User: The target is antibiotic biosynthesis monooxygenase from Phyllobacterium sophorae.

Target sequence: MDVVVRTYSGKGAKELFSLLEERKSEIEELLRSTTGFVSYTLARSSESDGGLSMTVCEDKAGIEESVRMAKEWIAQNAAHIGADAPKVSLGTIIIHATK

Starting binder: MTEEEMAEALYAVFEQNRDAYPSDDAQLDAVYNLIMKAKSPKQRRILQLLYRIMSREYRKRRNQ

Predicted complex (target, then binder):
Amino acid sequence: MDVVVRTYSGKGAKELFSLLEERKSEIEELLRSTTGFVSYTLARSSESDGGLSMTVCEDKAGIEESVRMAKEWIAQNAAHIGADAPKVSLGTIIIHATK
Amino acid sequence: MTEEEMAEALYAVFEQNRDAYPSDDAQLDAVYNLIMKAKSPKQRRILQLLYRIMSREYRKRRNQ
């Protein structure tokens, strides 16, 4: 299993997260369509105007697909906000515990 | 020329120049950056249409 974390900060991050929250059903549907989708988490930072997203997929190909889909969605729906690009961190999952 | 026709013409140019990029994703990233830097709504709409065409066509190639 693999993970990507996208950390948003700086210009436009607050506005971007407001839009993402408003469009949450669309975002959920988009990410569930990713091959090998496992989970998606979108969270506001407790300390700043930005936040992070975390996507888990069965393999790296699903992670790559999720990154492409997120870029496409931002390009089509959020470009007017002019948000700074997120910091993208990739990983292989060592521990994945739920409930 | 319509905005869609302009985007299709730009797509033809990007296809002619595929060798200038190391991958389809790198080419998509170049257009993504142009969208984020667009100075007018018309320019942004044309680039968004271009990005949609590229994403669709590159997805087809990945699924071959």

All structures and binding effects here are computed predictions, not measurements. What does p.Tyr51Thr do to the binder in the first trial?

Model: Predicted affinity falls. Tyr51, on the binder's third helix, rests against the target's Glu72 and Ala75. With threonine, the model cannot place the binder reliably, perhaps because the short side chain cannot cover the same surface. The starting design remains the template for further mutations.

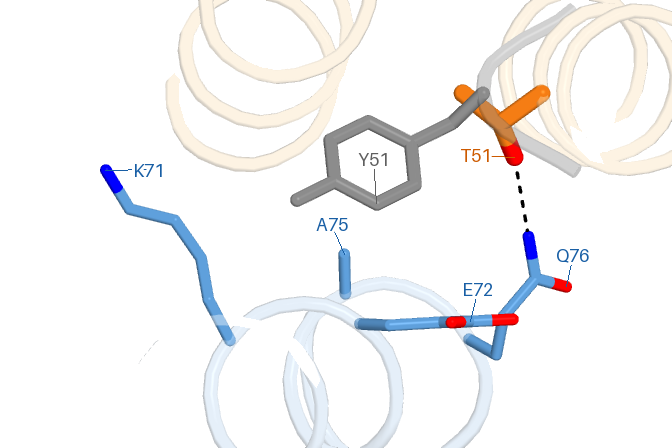
p.Tyr51Thr near target Glu72 and Ala75, with the old side chain gray, the new one orange and target residues blue. The close-ups each come from a single predicted structure, whose polar contacts are dashed; the text counts only contacts that most of the models share.

User: What about p.Asp25Gln + p.Tyr51His?

Model: Computed binding goes down sharply, and the arrangement of the complex is uncertain. Asp25, on the binder's second helix, forms a salt bridge with target Arg68 that neutral glutamine cannot make. Histidine offers a smaller, more polar ring than Tyr51. Either change could be responsible.

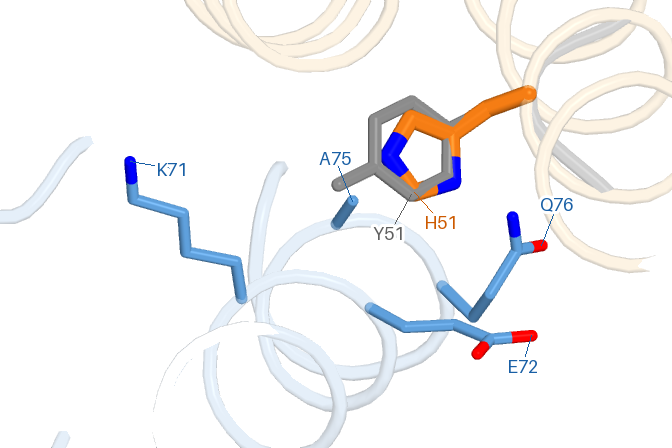
p.Tyr51His, overlaid on the template's pose, near target Glu72 and Ala75.

User: And p.Gln48Val + p.Arg62Tyr?

Model: The calculation strongly disfavors the pair and settles on no dependable complex. Both sites lie on the binder's third helix. Gln48 hydrogen-bonds to the backbone of target Ala75, which a valine side chain cannot do, and has a backbone hydrogen bond with target Gln76. Arg62 lies against target Arg68 despite their shared charge, and any relief from removing that repulsion fails to show.

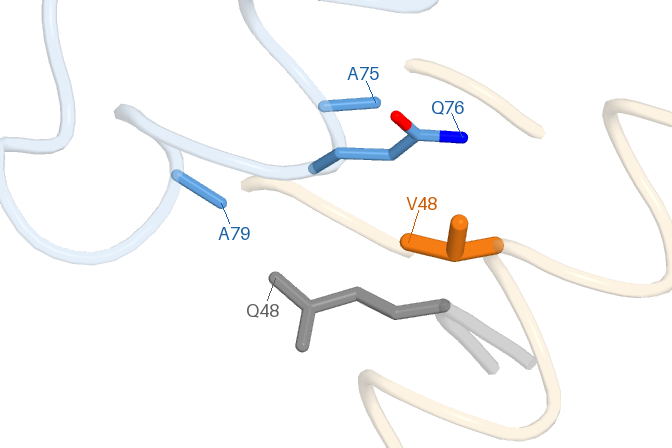
p.Gln48Val beside target Ala75, Gln76 and Ala79.

User: How does p.Arg44Lys + p.Arg62Tyr fare?

Model: It is predicted to bind much worse, with no trustworthy placement. Binder Arg44 only grazes target Ala79 and His80, and lysine keeps its charge. Suspicion falls on p.Arg62Tyr, shared with the previous trial, though this does not isolate it.

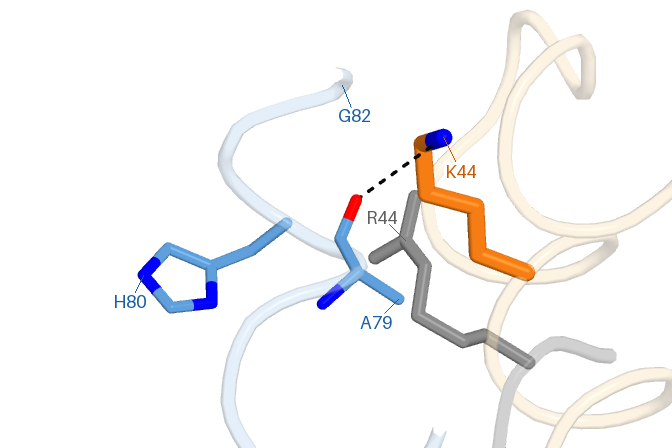
p.Arg44Lys near target Ala79, His80 and Gly82.

User: What happens with p.Tyr51Arg?

Model: Predicted affinity falls steeply. Arginine could in principle pair with target Glu72, but no convincing complex emerges. A flexible, charged chain is probably a poor substitute for the flat ring lying across target Glu72 and Ala75.

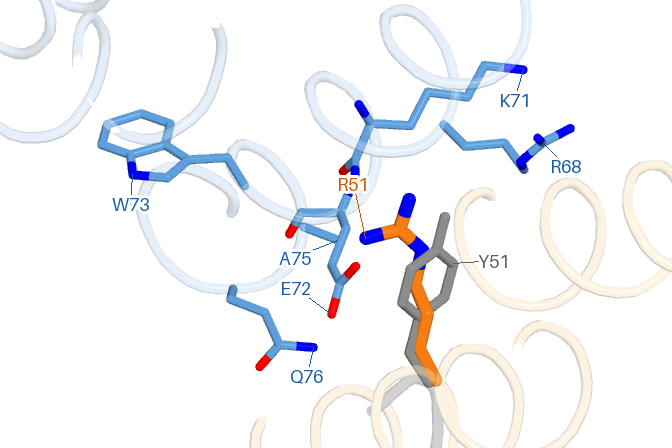
p.Tyr51Arg, overlaid on the template's pose, near target Lys71, Glu72 and Ala75.

User: And p.Asp29Asn?

Model: This variant is far less likely to bind, by the model, and its position is unresolved. Asp29, on the binder's second helix, forms a salt bridge with target Lys71. Asparagine has nearly the same shape without the charge, suggesting that the charge matters.

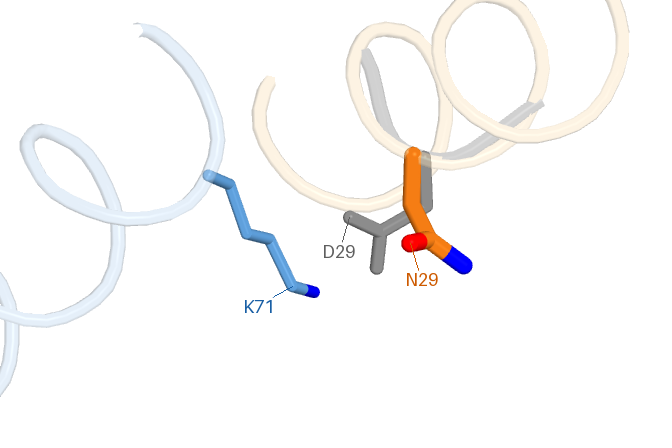
p.Asp29Asn, overlaid on the template's pose, beside target Lys71.

User: What comes of p.Asp24Glu + p.Arg52Lys?

Model: Computed binding is essentially unchanged, so the template stays. Binder position 24 makes no lasting target contact with either acid. On the third helix, Arg52 hydrogen-bonds to target Gln76, whereas lysine only brushes it. Binder Tyr51 also loses its contact with target Ala75.

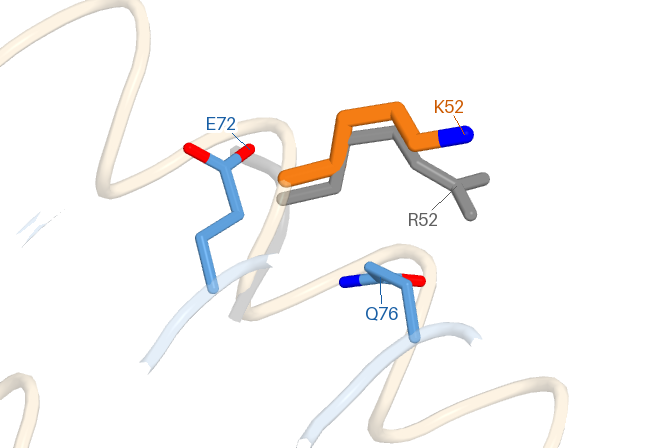
p.Arg52Lys near target Glu72 and Gln76.

User: What about p.Arg52Lys alone?

Model: Predicted affinity rises substantially, and this becomes the template. The contacts do not explain the gain, since the hydrogen bond to target Gln76 again gives way to a glancing touch. That bond appears dispensable. The comparison also suggests that p.Asp24Glu cancels the benefit in the previous trial, despite having no steady contact itself.

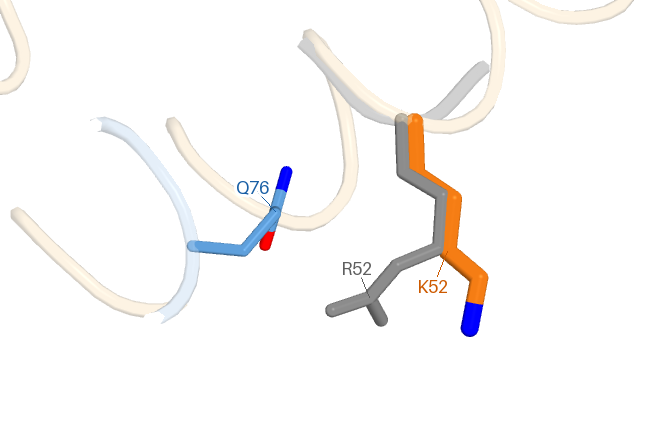
p.Arg52Lys beside target Gln76.

User: How does p.Tyr32Phe + p.Gln43Lys compare with that template?

Model: It is predicted to bind better, and both mutations are carried forward. Phe32, on the binder's second helix, sits against target Lys71, Ile74 and Ala75, just as tyrosine does. Dropping the hydroxyl may suit this largely nonpolar patch, which includes the lysine's hydrocarbon stem. Binder position 43 has no persistent target contact before or after, but neither mutation can take sole credit.

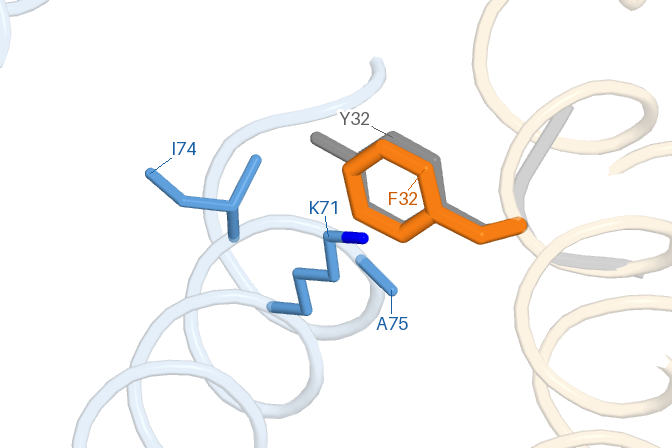
p.Tyr32Phe against target Lys71, Ile74 and Ala75.

User: What does p.Asp29Leu do?

Model: Computed binding goes down a long way. The salt bridge to target Lys71 disappears, and the binder sits differently, with Leu29 against target Arg68 and Glu72. As with asparagine, the result suggests that the charge pair helps hold the second helix in place.

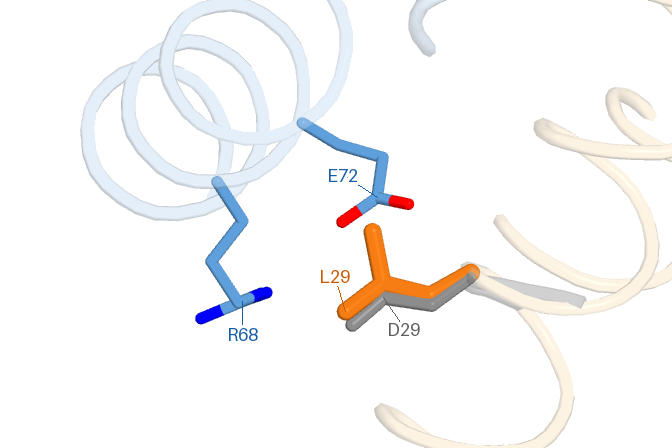
p.Asp29Leu near target Arg68 and Glu72, with the template overlaid on the new pose.

User: And p.Phe32Trp + p.Arg44Val?

Model: The pair is heavily disfavored by the calculation, which leaves the docking in doubt. Tryptophan may be too bulky for the patch at target Lys71, Ile74 and Ala75. Binder Arg44 now leans on target Ala79, and valine is shorter and a poorer helix former. Their effects cannot be separated.

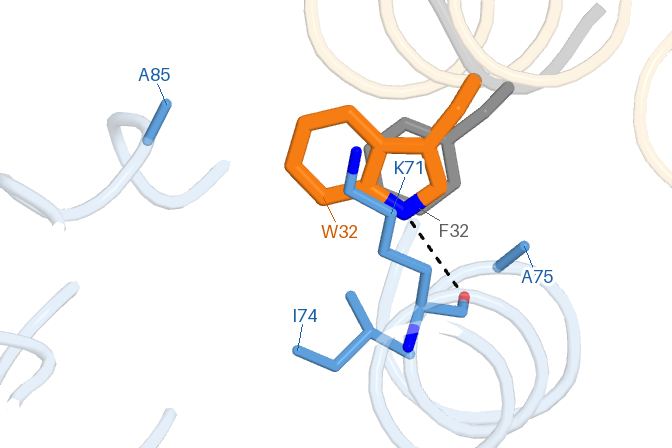
p.Phe32Trp near target Lys71, Ile74 and Ala75.

User: What about p.Phe32Arg + p.Arg62Glu?

Model: Predicted affinity falls markedly, with no reliable binding geometry. Glutamate at binder position 62 could attract target Arg68, but arginine at 32 would put a positive charge beside target Lys71 and nonpolar Ile74. That mismatch is a plausible cause, although either mutation may contribute.

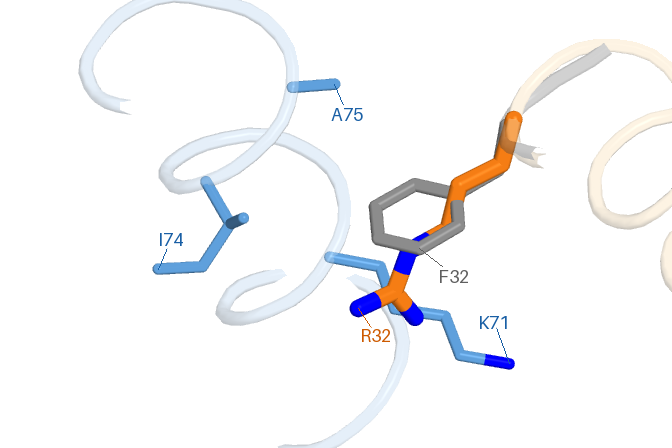
p.Phe32Arg, overlaid on the template's pose, near target Lys71, Ile74 and Ala75.

User: How does p.Met36Tyr turn out?

Model: It is predicted to bind far worse. Met36, on the binder's second helix, nestles against target Ile74 and Ala79. Tyrosine keeps Ala79 and reaches target Gly82 and Ala83, hydrogen-bonding to the latter's backbone. However, it gives up Ile74, and binder Ile35 loses touch with target Ala75. The new contacts apparently cannot replace that hydrophobic fit against the target helix.

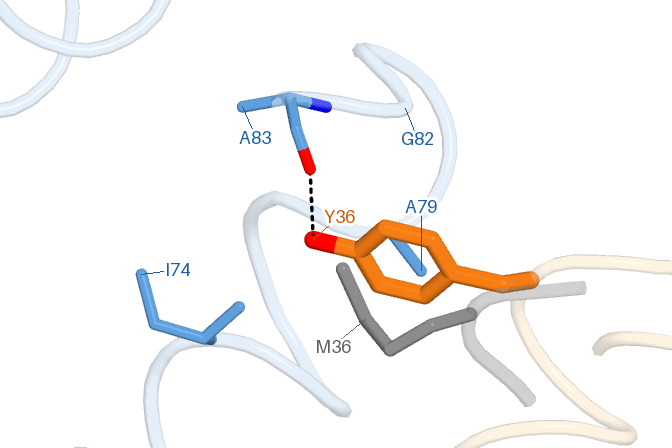
p.Met36Tyr among target Ile74, Ala79, Gly82 and Ala83.

User: And p.Lys52Ile + p.Ser55Asp?

Model: By the model, this pair is much less likely to bind, and no clear pose emerges. On the binder's third helix, Lys52 skims target Gln76 and Ser55 skims target Glu72. Aspartate might repel Glu72, while isoleucine removes a positive charge nearby. Either or both could account for the loss.

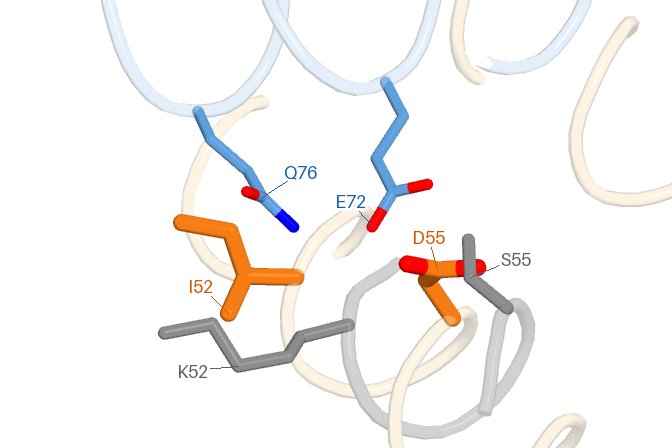
p.Lys52Ile + p.Ser55Asp near target Glu72 and Gln76.

User: What happens with p.Met36Ser + p.Tyr51Leu?

Model: Computed binding goes down greatly, and the binder's placement is uncertain. Small, polar serine is unlikely to fill methionine's space at target Ile74 and Ala79, and leucine lacks the ring that covers target Glu72 and Ala75. Both helices may lose packing, so the blame cannot be assigned.

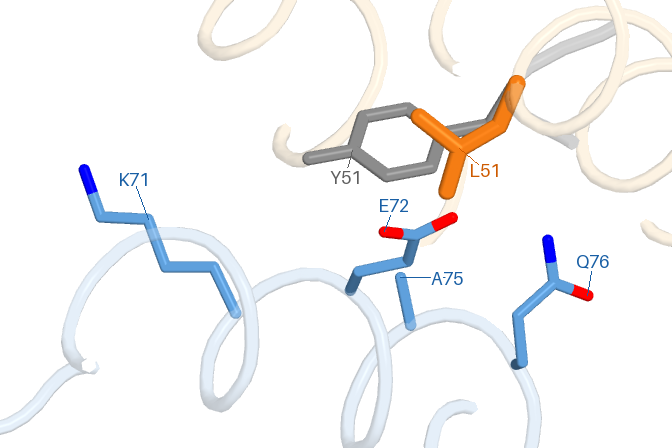
p.Tyr51Leu near target Glu72 and Ala75.

User: What about p.Asp29Glu?

Model: The calculation disfavors it by a wide margin and yields no credible complex. Glutamate keeps the charge but adds a methylene group. Taken with asparagine and leucine, this suggests that pairing with target Lys71 needs aspartate's length as well as its charge.

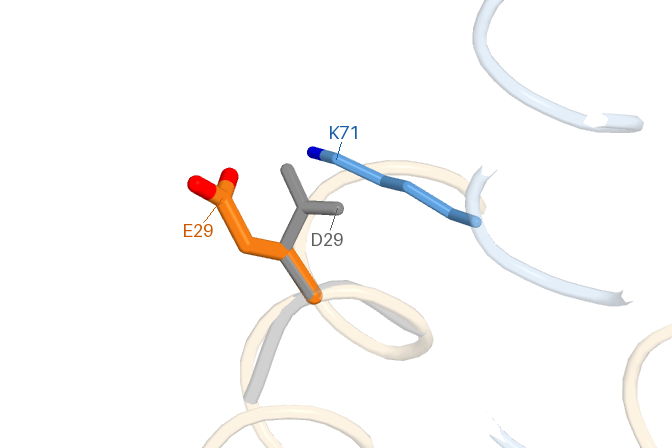
p.Asp29Glu, overlaid on the template's pose, beside target Lys71.

User: Which design comes out best overall?

Model: The template carrying p.Tyr32Phe + p.Gln43Lys + p.Arg52Lys. It is predicted to bind far better than the starting design, and its interface is modelled with confidence.

Final binder: MTEEEMAEALYAVFEQNRDAYPSDDAQLDAVFNLIMKAKSPKKRRILQLLYKIMSREYRKRRNQ

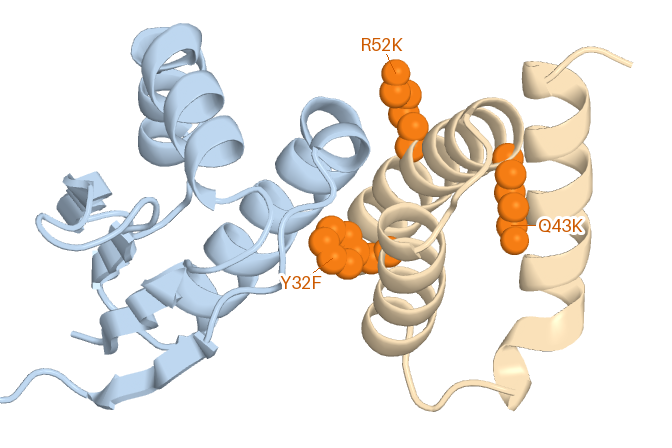
The whole final complex, with the target pale blue, the binder pale orange and side chains that differ from the start as orange spheres.

User: What does this target want from a binder?

Model: The predictions favor two helices covering the target's helical stretch from Arg68 to Ala79, with nonpolar packing flanked by charge pairs. On the binder's second helix, that means phenylalanine at 32, isoleucine at 35 and flexible methionine at 36 over target Ile74, Ala75 and Ala79. Aspartates at 25 and 29 pair with target Arg68 and Lys71, and position 29 tolerates none of the substitutes tried.

On the third helix, the predictions favor tyrosine at 51 over target Glu72 and Ala75, and lysine over arginine at 52. The best design also keeps Gln48 hydrogen-bonded to the target's backbone, Arg44 against target Ala79, Arg59 paired with target Glu72 and Arg62 beside target Arg68, though none is tested alone.

The calculations argue against changing the charge or length of binder Asp29, replacing Tyr51, or trading Met36's packing for a hydrogen bond farther out. With less certainty, since they appear only in pairs, they also discourage tryptophan or arginine at 32, an acid at 55 and replacing Arg62.